# Reviewing a minibinder for an Acinetobacter BLUF protein

The starting design is a 79-residue helical minibinder that lays its first helix against a BLUF domain-containing protein from Acinetobacter equi.

Target: MVFLFFSRGYLVFKLSYTSKTTSSKEQLLIDLRNILSEARNFNVLHDVTGVLYFADGTFFQYLEGEKDDLFILKEKLEKDLRHTELQFFEMQEIEVRKFSDWAMKYVSKQSMIQQYLLSCNVLGFHPEQLSQQQVNELVDLLVFIEDHAA

Starting design: EVDDADGDSAEELILIRLILELRRLVRELQAAARRRDRRGSGRRRRRLKREIRRILARLEQYPNVNGRNLRAILKRILR

A model of the two together, with the target as the first chain:
Amino acid sequence: MVFLFFSRGYLVFKLSYTSKTTSSKEQLLIDLRNILSEARNFNVLHDVTGVLYFADGTFFQYLEGEKDDLFILKEKLEKDLRHTELQFFEMQEIEVRKFSDWAMKYVSKQSMIQQYLLSCNVLGFHPEQLSQQQVNELVDLLVFIEDHAA
Amino acid sequence: EVDDADGDSAEELILIRLILELRRLVRELQAAARRRDRRGSGRRRRRLKREIRRILARLEQYPNVNGRNLRAILKRILR
Repeated sequence: MVFLFFSRGYLVFKLSYTSKTTSSKEQLLIDLRNILSEARNFNVLHDVTGVLYFADGTFFQYLEGEKDDLFILKEKLEKDLRHTELQFFEMQEIEVRKFSDWAMKYVSKQSMIQQYLLSCNVLGFHPEQLSQQQVNELVDLLVFIEDHAA
Repeated sequence: EVDDADGDSAEELILIRLILELRRLVRELQAAARRRDRRGSGRRRRRLKREIRRILARLEQYPNVNGRNLRAILKRILR
């Protein structure tokens, strides 16, 4: 560890998680649109960036921002009734944002993501089974995929 | 009942690996740019740019690759 302090005093961290939707088929699109709108509003105000991926009833989200803001988001996510079975990856400091142009990028189900998980010996969309390096690679693929409208 | 992981997905796996390699090279180039005043950093950055261009040329041959993302990467990296 280098003892040099940043002159700015503001470090960027990442936070990722998986969860399962609780939405019915009829409510899912409405809930997705509300989730995205709420996330984008908070994220713009707090300089948070990230991506939300949804496939087969499972959410994967990756967030970048100041540590305290990510803890606020984590608490909000834990109380949100529109999903369940939350599993968080360890929060870690990062040097460079991957989604700096996106308050919240949205990506729906993609064959490339399915194939990546299969190549990791994970059956179905279960990112919680990935190693930290594999999650980093999953996120890198999500940078490349076009955003979608909910 | 599991999809055949070795079936006709080989082309998509190649694409996945090219994208991940590109992202790795971009991170290395950004790191090398931050160490600009080290000896040999210019040579390292030029080598990384050549490798990135080679990967991008391969990616352009895939008809379903997002050309917008490729051009954004080119613009950001090769400046």

Binder residues L15, I16, I19, L20 and L22 cover a hydrophobic patch formed by the target's M112, Y116, L141 and F144, while L70 and I73 reach F144 from binder helix 3. Around this patch, binder E12 hydrogen-bonds to target S111, loop residue N66 bonds to target E146, and salt bridges link R23 and R27 to target D140 and R34 to target E95.

All structures and outcomes here are computed predictions, judged at the interface, rather than measurements. Each mutant is compared with its parent, the best design so far.

## E12I and R68H

E12I with R68H scores level with the parent. Isoleucine gives up the glutamate's hydrogen bonds but still rests against target M112 and Q115, and H68 adds a bond to target D101. These changes may offset each other, and neither is kept.

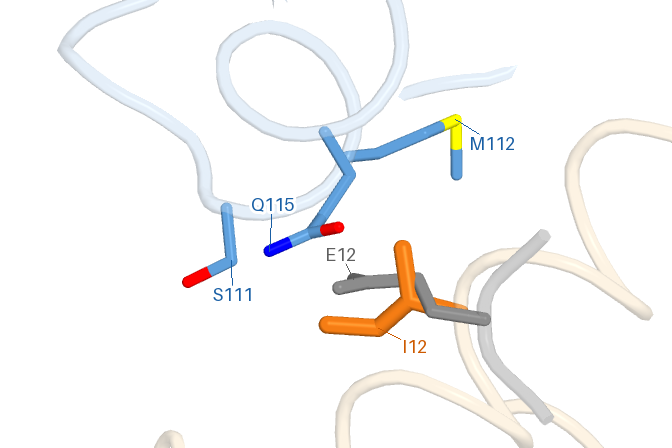
E12I beside target S111, M112 and Q115, with the old side chain gray, the new one orange and target residues blue. These views use one predicted model apiece and draw its polar contacts as dashes; a bond that most other predictions lack is treated as absent in the text.

## E12N, I73L and R76K

Combining E12N, I73L and R76K leaves predicted binding about the same. N12 preserves the hydrogen bond to target S111, L73 still meets target F144, and K76 bonds to target S100. The replacements seem to do much the same work, and the parent stays.

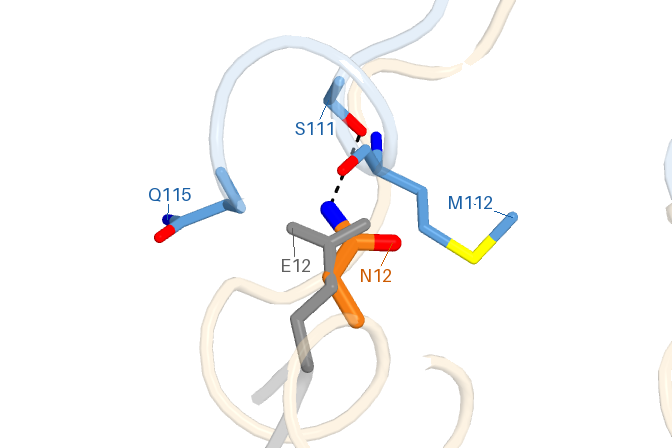
E12N with target S111, M112 and Q115.

## V2A, L22V and I73R

The V2A, L22V and I73R mutant ties with the parent and is set aside. Position 2 makes no lasting contact, and the smaller V22 still reaches target F144. R73 leaves that ring for target W102 and a salt bridge to D101, apparently an even trade.

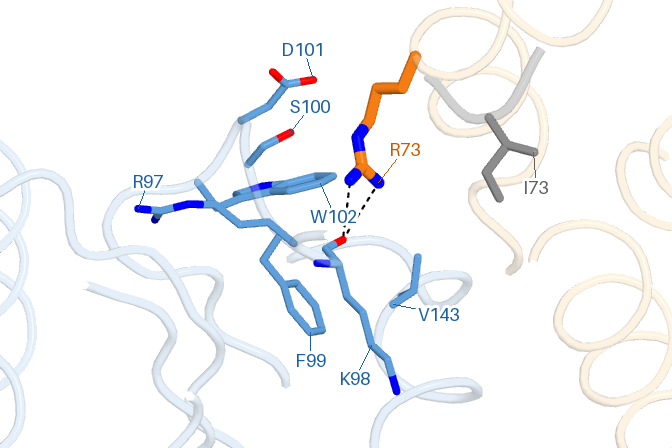
I73R near target D101 and W102, with the old binder laid onto the new pose.

## E12I, L15E and I19V

No clear predicted change follows E12I, L15E and I19V, so the parent stands. I12 loses the hydrogen bonds but stays against target S111, M112 and Q115, and E15 still touches M112. The shorter V19 lets go of M112 while holding target L141 and F144, which may be its more important partners.

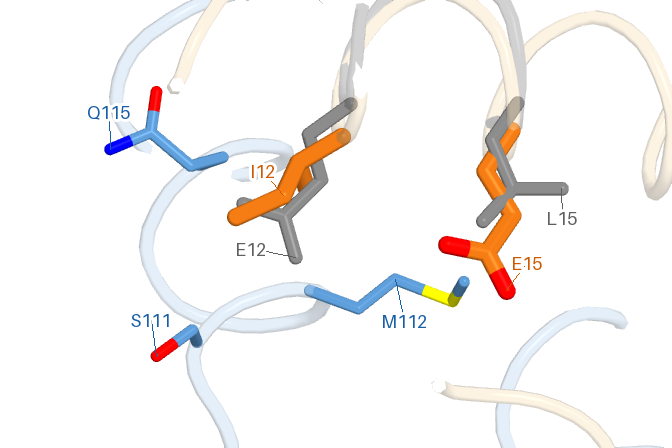
E12I and L15E beside target S111, M112 and Q115.

## I16Y, Q30I and N69F

I16Y, Q30I and N69F bring a large predicted loss. The mutant cannot be placed reliably, so its contacts are unknown. In the parent, I16 fits among target M112, Q115, Y116 and L141, while Q30 and N69 only graze the surface. An aromatic ring at 16 or 69 may be too bulky.

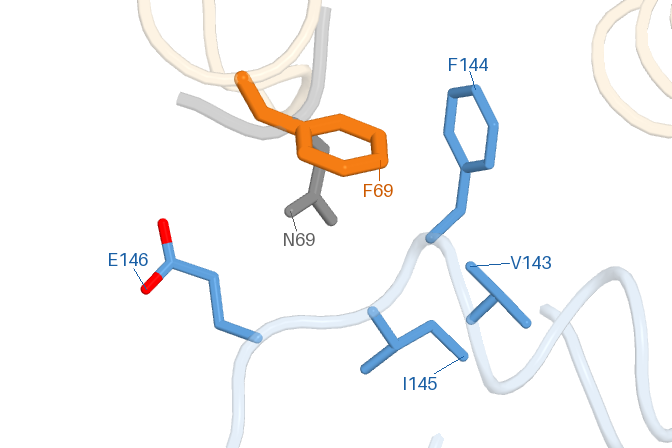
N69F laid onto the earlier pose, near target V143, F144 and E146.

## E12Q and L20S

E12Q with L20S is far inferior by the score, and no dependable pose emerges. Glutamine retains the glutamate's size, whereas serine removes most of a side chain that lay against target Y116, E137 and L141. Lost hydrophobic packing is the likelier cause.

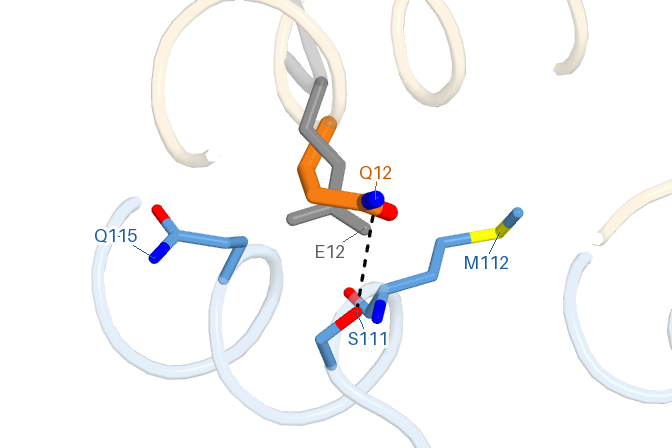
E12Q with target S111, M112 and Q115.

## S9H, E12Q and L15R

S9H, E12Q and L15R come out even with the parent and are not retained. H9 bonds to target Q115, Q12 bonds to target S111, and R15 still lies on target M112. Tolerance of Q12 here strengthens the case against L20S in the previous mutant.

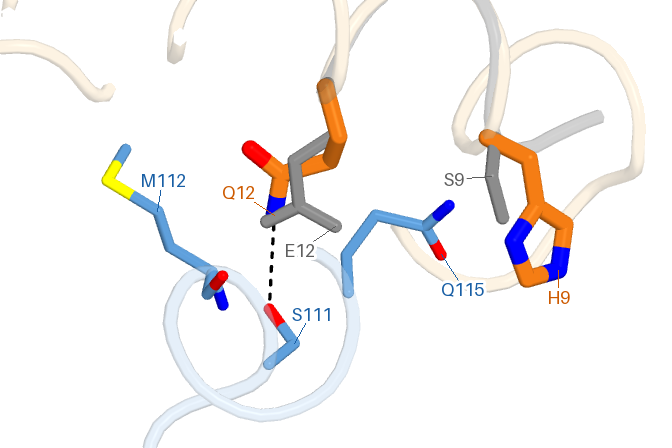
E12Q and S9H near target S111, M112 and Q115.

## Q30K and R68M

Q30K with R68M is predicted to diminish binding. K30 loses a faint contact with target V96, while M68 gains packing against target F144 and I145. These contacts do not readily explain the loss.

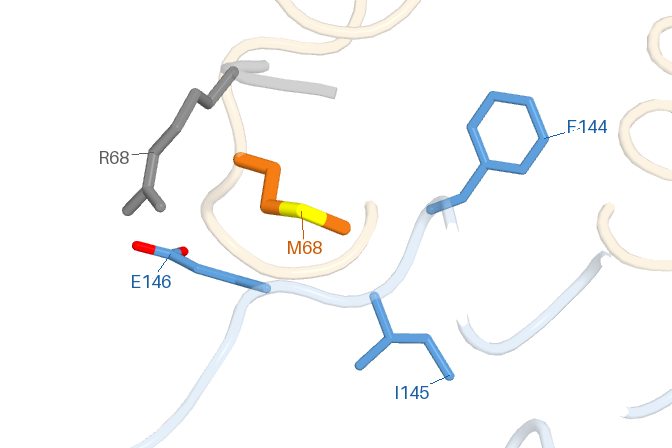
R68M near target F144, I145 and E146, with the old binder laid onto the new pose.

## L13H, R34L and R76Y

With L13H, R34L and R76Y, the mutant falls far behind in the prediction and has no trustworthy pose. L13 and R76 are marginal contacts in the parent, but R34 pairs with target E95. Leucine cannot form that salt bridge, a plausible cause that this combination does not isolate.

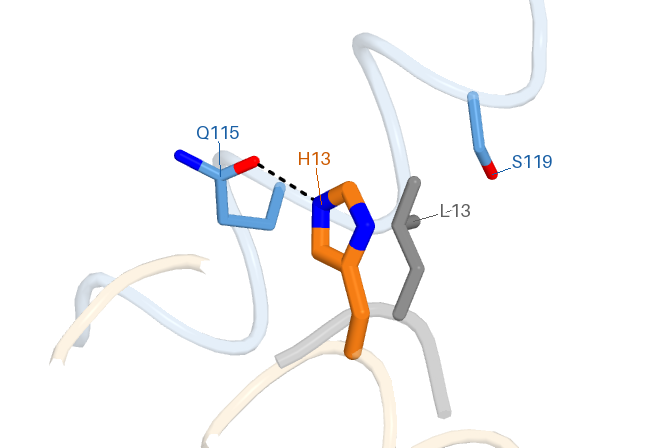
L13H beside target Q115 and S119.

## I19V, L20P and L22Q

I19V, L20P and L22Q are predicted to impair binding severely, leaving the pose uncertain. All three alter the face that covers target L141 and F144. Since V19 is tolerated in an earlier mutant, suspicion falls on proline disrupting helix 1 and on polar glutamine replacing a leucine beside F144.

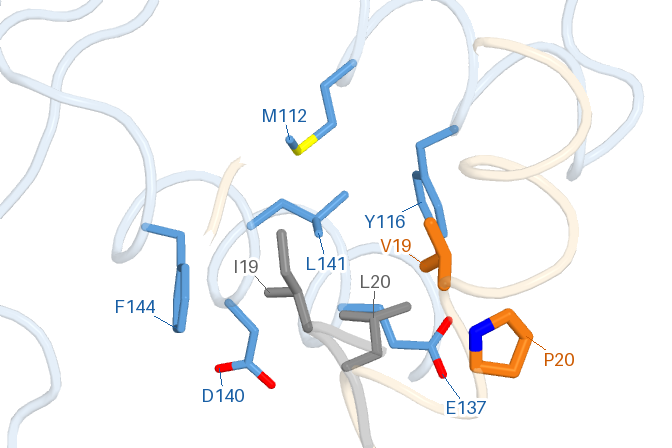
I19V and L20P laid onto the earlier pose, near target M112, Y116, L141 and F144.

## N69A and R76E

N69A with R76E yields a predicted gain. N69 only brushes target V143 and E146, whereas A69 sits against target F144, and binder N66 now touches that residue too. A small side chain may let this region settle closer. E76 makes no stable contact, though its charge could contribute. Both substitutions pass into the new parent.

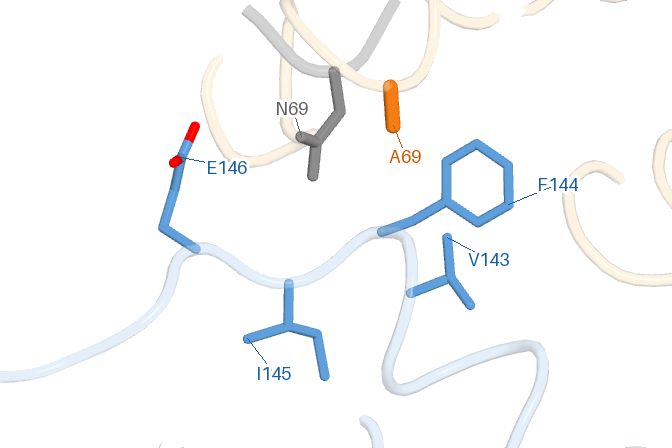
N69A beside target V143, F144, I145 and E146.

## S9M, R68E and I73G

The S9M, R68E and I73G mutant is inferior by the score. M9 meets target Q115, but E68 and G73 hold no contacts. The pose shifts, and target F144 loses binder residues 22, 66 and 73, including the parent's backbone hydrogen bond from N66. Glycine, lacking a side chain and poor at supporting helices, may loosen this cluster.

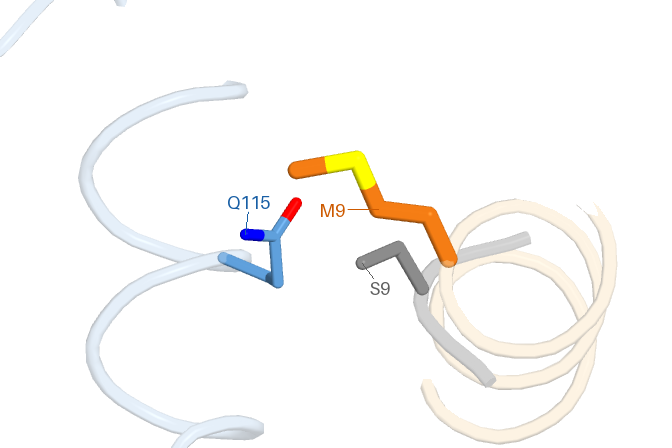
S9M beside target Q115.

## I16M, N66Y and R68Q

A large predicted loss accompanies I16M, N66Y and R68Q, with no reliable placement. In the parent, R68 only skims target W102, but I16 occupies the hydrophobic patch and N66 bonds to the backbone of target F144. Disturbing either of the latter two could be responsible.

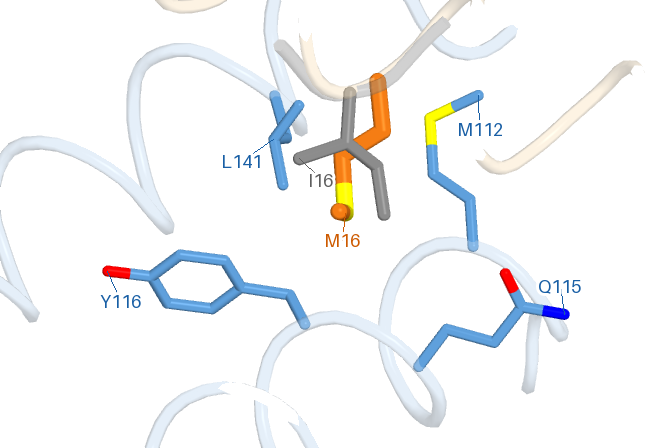
I16M among target M112, Q115, Y116 and L141.

## L22G, Q30I and V65P

L22G, Q30I and V65P are predicted to diminish binding sharply. G22 loses target F144, P65 scarcely reaches it, and I30 has no lasting partner. Binder N66 finds other contacts but gives up its backbone bond to F144. Uncovering that residue again looks costly.

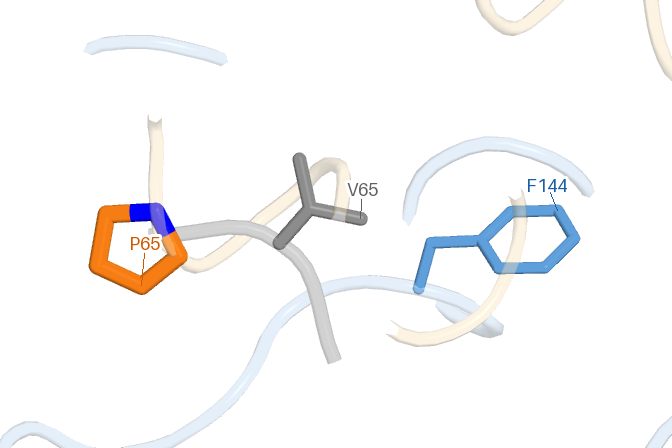
V65P beside target F144.

## L13S, I16M and I73L

L13S, I16M and I73L come out far behind in the prediction. Position 13 remains peripheral and L73 keeps target F144, but M16 loses target Q115, and binder R27 loses its salt bridge to target D140. As L73 is tolerated earlier, a poorer fit of flexible methionine in place of branched isoleucine is a reasonable inference.

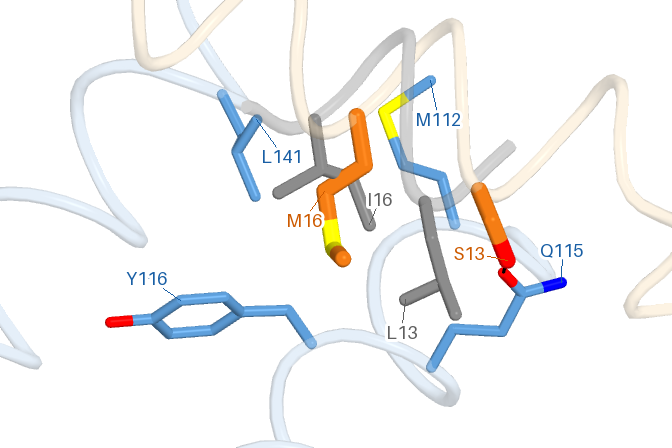
I16M and L13S near target M112, Q115, Y116 and L141.

## E12I, L15Q and V65I

Together, E12I, L15Q and V65I are predicted to improve binding, and all three carry forward. I12 trades hydrogen bonds for packing across target S111, M112 and Q115, while Q15 keeps M112. I65 touches target F144 more lightly than valine does, and binder A69 gains target V143. E12I appears in two neutral mutants, so it cannot be credited alone.

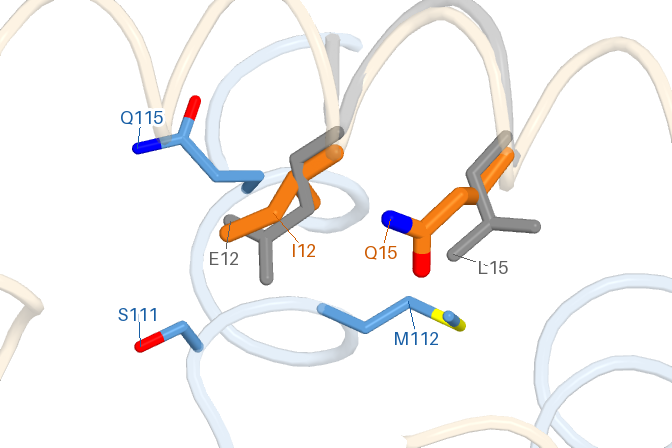
E12I and L15Q with target S111, M112 and Q115.

## I16M, I19N and I73Y

I16M, I19N and I73Y produce a large predicted loss and no credible pose. Three isoleucines on the hydrophobic patch change at once. Asparagine would put a polar amide against target M112, L141 and F144, and tyrosine might crowd F144, but their effects cannot be separated from that of M16.

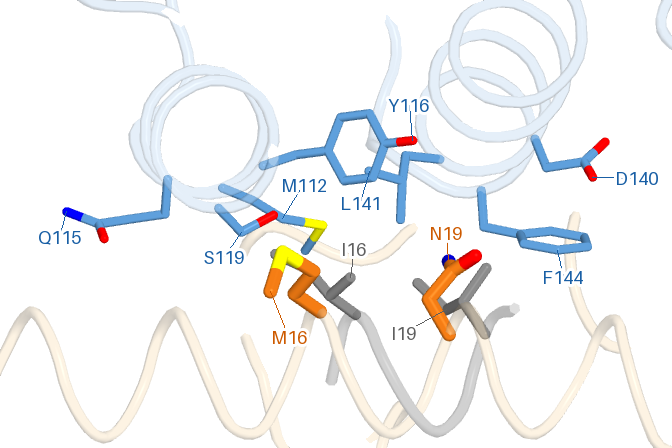
I16M and I19N near target M112, Y116, L141 and F144.

## L13D, R23A and N66S

The L13D, R23A and N66S mutant is superior by the score and becomes the parent. D13 stays peripheral. A23 still touches target D140 but loses the salt bridge and the contact with target F144, while S66 preserves the backbone bond to F144. Elsewhere, the binder's S9 backbone bonds to target Q115, and Q30 meets target V96. Smaller side chains may allow closer seating, though no substitution is isolated.

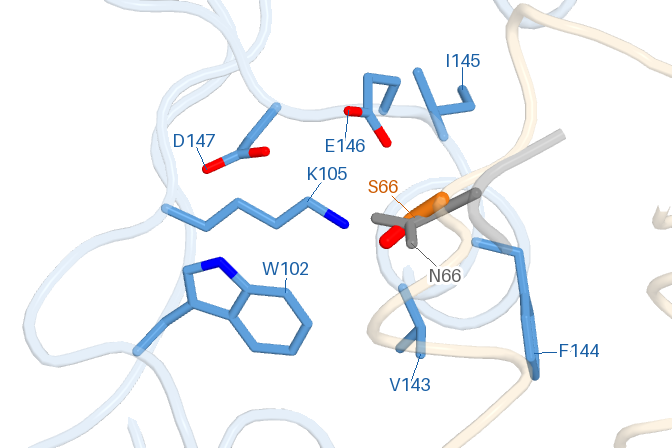
N66S near target F144, I145 and E146.

## I12N, R27L and P63V

I12N, R27L and P63V are predicted to impair binding and are not kept. N12 bonds to target S111 but packs less broadly, and V63 loses a glancing contact with target E146. L27 removes both a possible repulsion from target K98 and the salt bridge to target D140. With R23 already gone, that bridge may matter more than the repulsion.

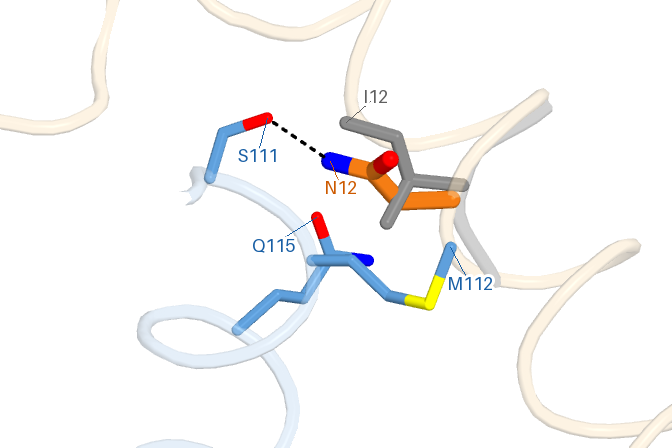
I12N beside target S111, M112 and Q115.

## The resulting design

The best design carries E12I, L13D, L15Q, R23A, V65I, N66S, N69A and R76E. It is far superior to the start by the score, and its interface is predicted with confidence.

Final design: EVDDADGDSAEIDIQIRLILELARLVRELQAAARRRDRRGSGRRRRRLKREIRRILARLEQYPNISGRALRAILKEILR

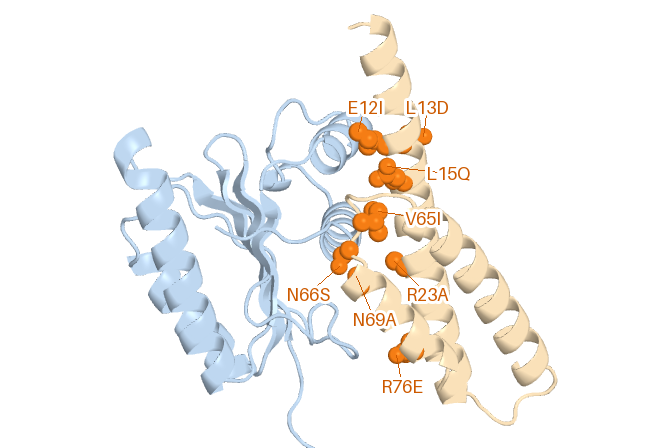
The whole final complex, with the target pale blue, the binder pale orange and side chains that differ from the start as orange spheres.

## What this target wants

The predictions favor an aliphatic helix face over target M112, Y116, L141 and F144. On the binder, that means isoleucine at 16, isoleucine or valine at 19, leucine at 20, and leucine or valine at 22. Every mutant that changes 16 or 20 suffers a large predicted loss, although each also carries other substitutions.

They also favor surrounding target F144 with binder L22, A69, L70 and I73, while the backbone at 66 forms a hydrogen bond to it. Serine and asparagine both support that bond, and position 73 can accept leucine or an arginine that turns to target D101.

At the edges, the favored design keeps binder R27 paired with target D140 and R34 with target E95, while the R23 bridge appears dispensable. Binder positions 12 and 15 accept both polar and nonpolar side chains. The predictions argue against glycine or proline at packing positions, polar residues at 19, 20 or 22, and bulky aromatics at 16, 66, 69 or 73.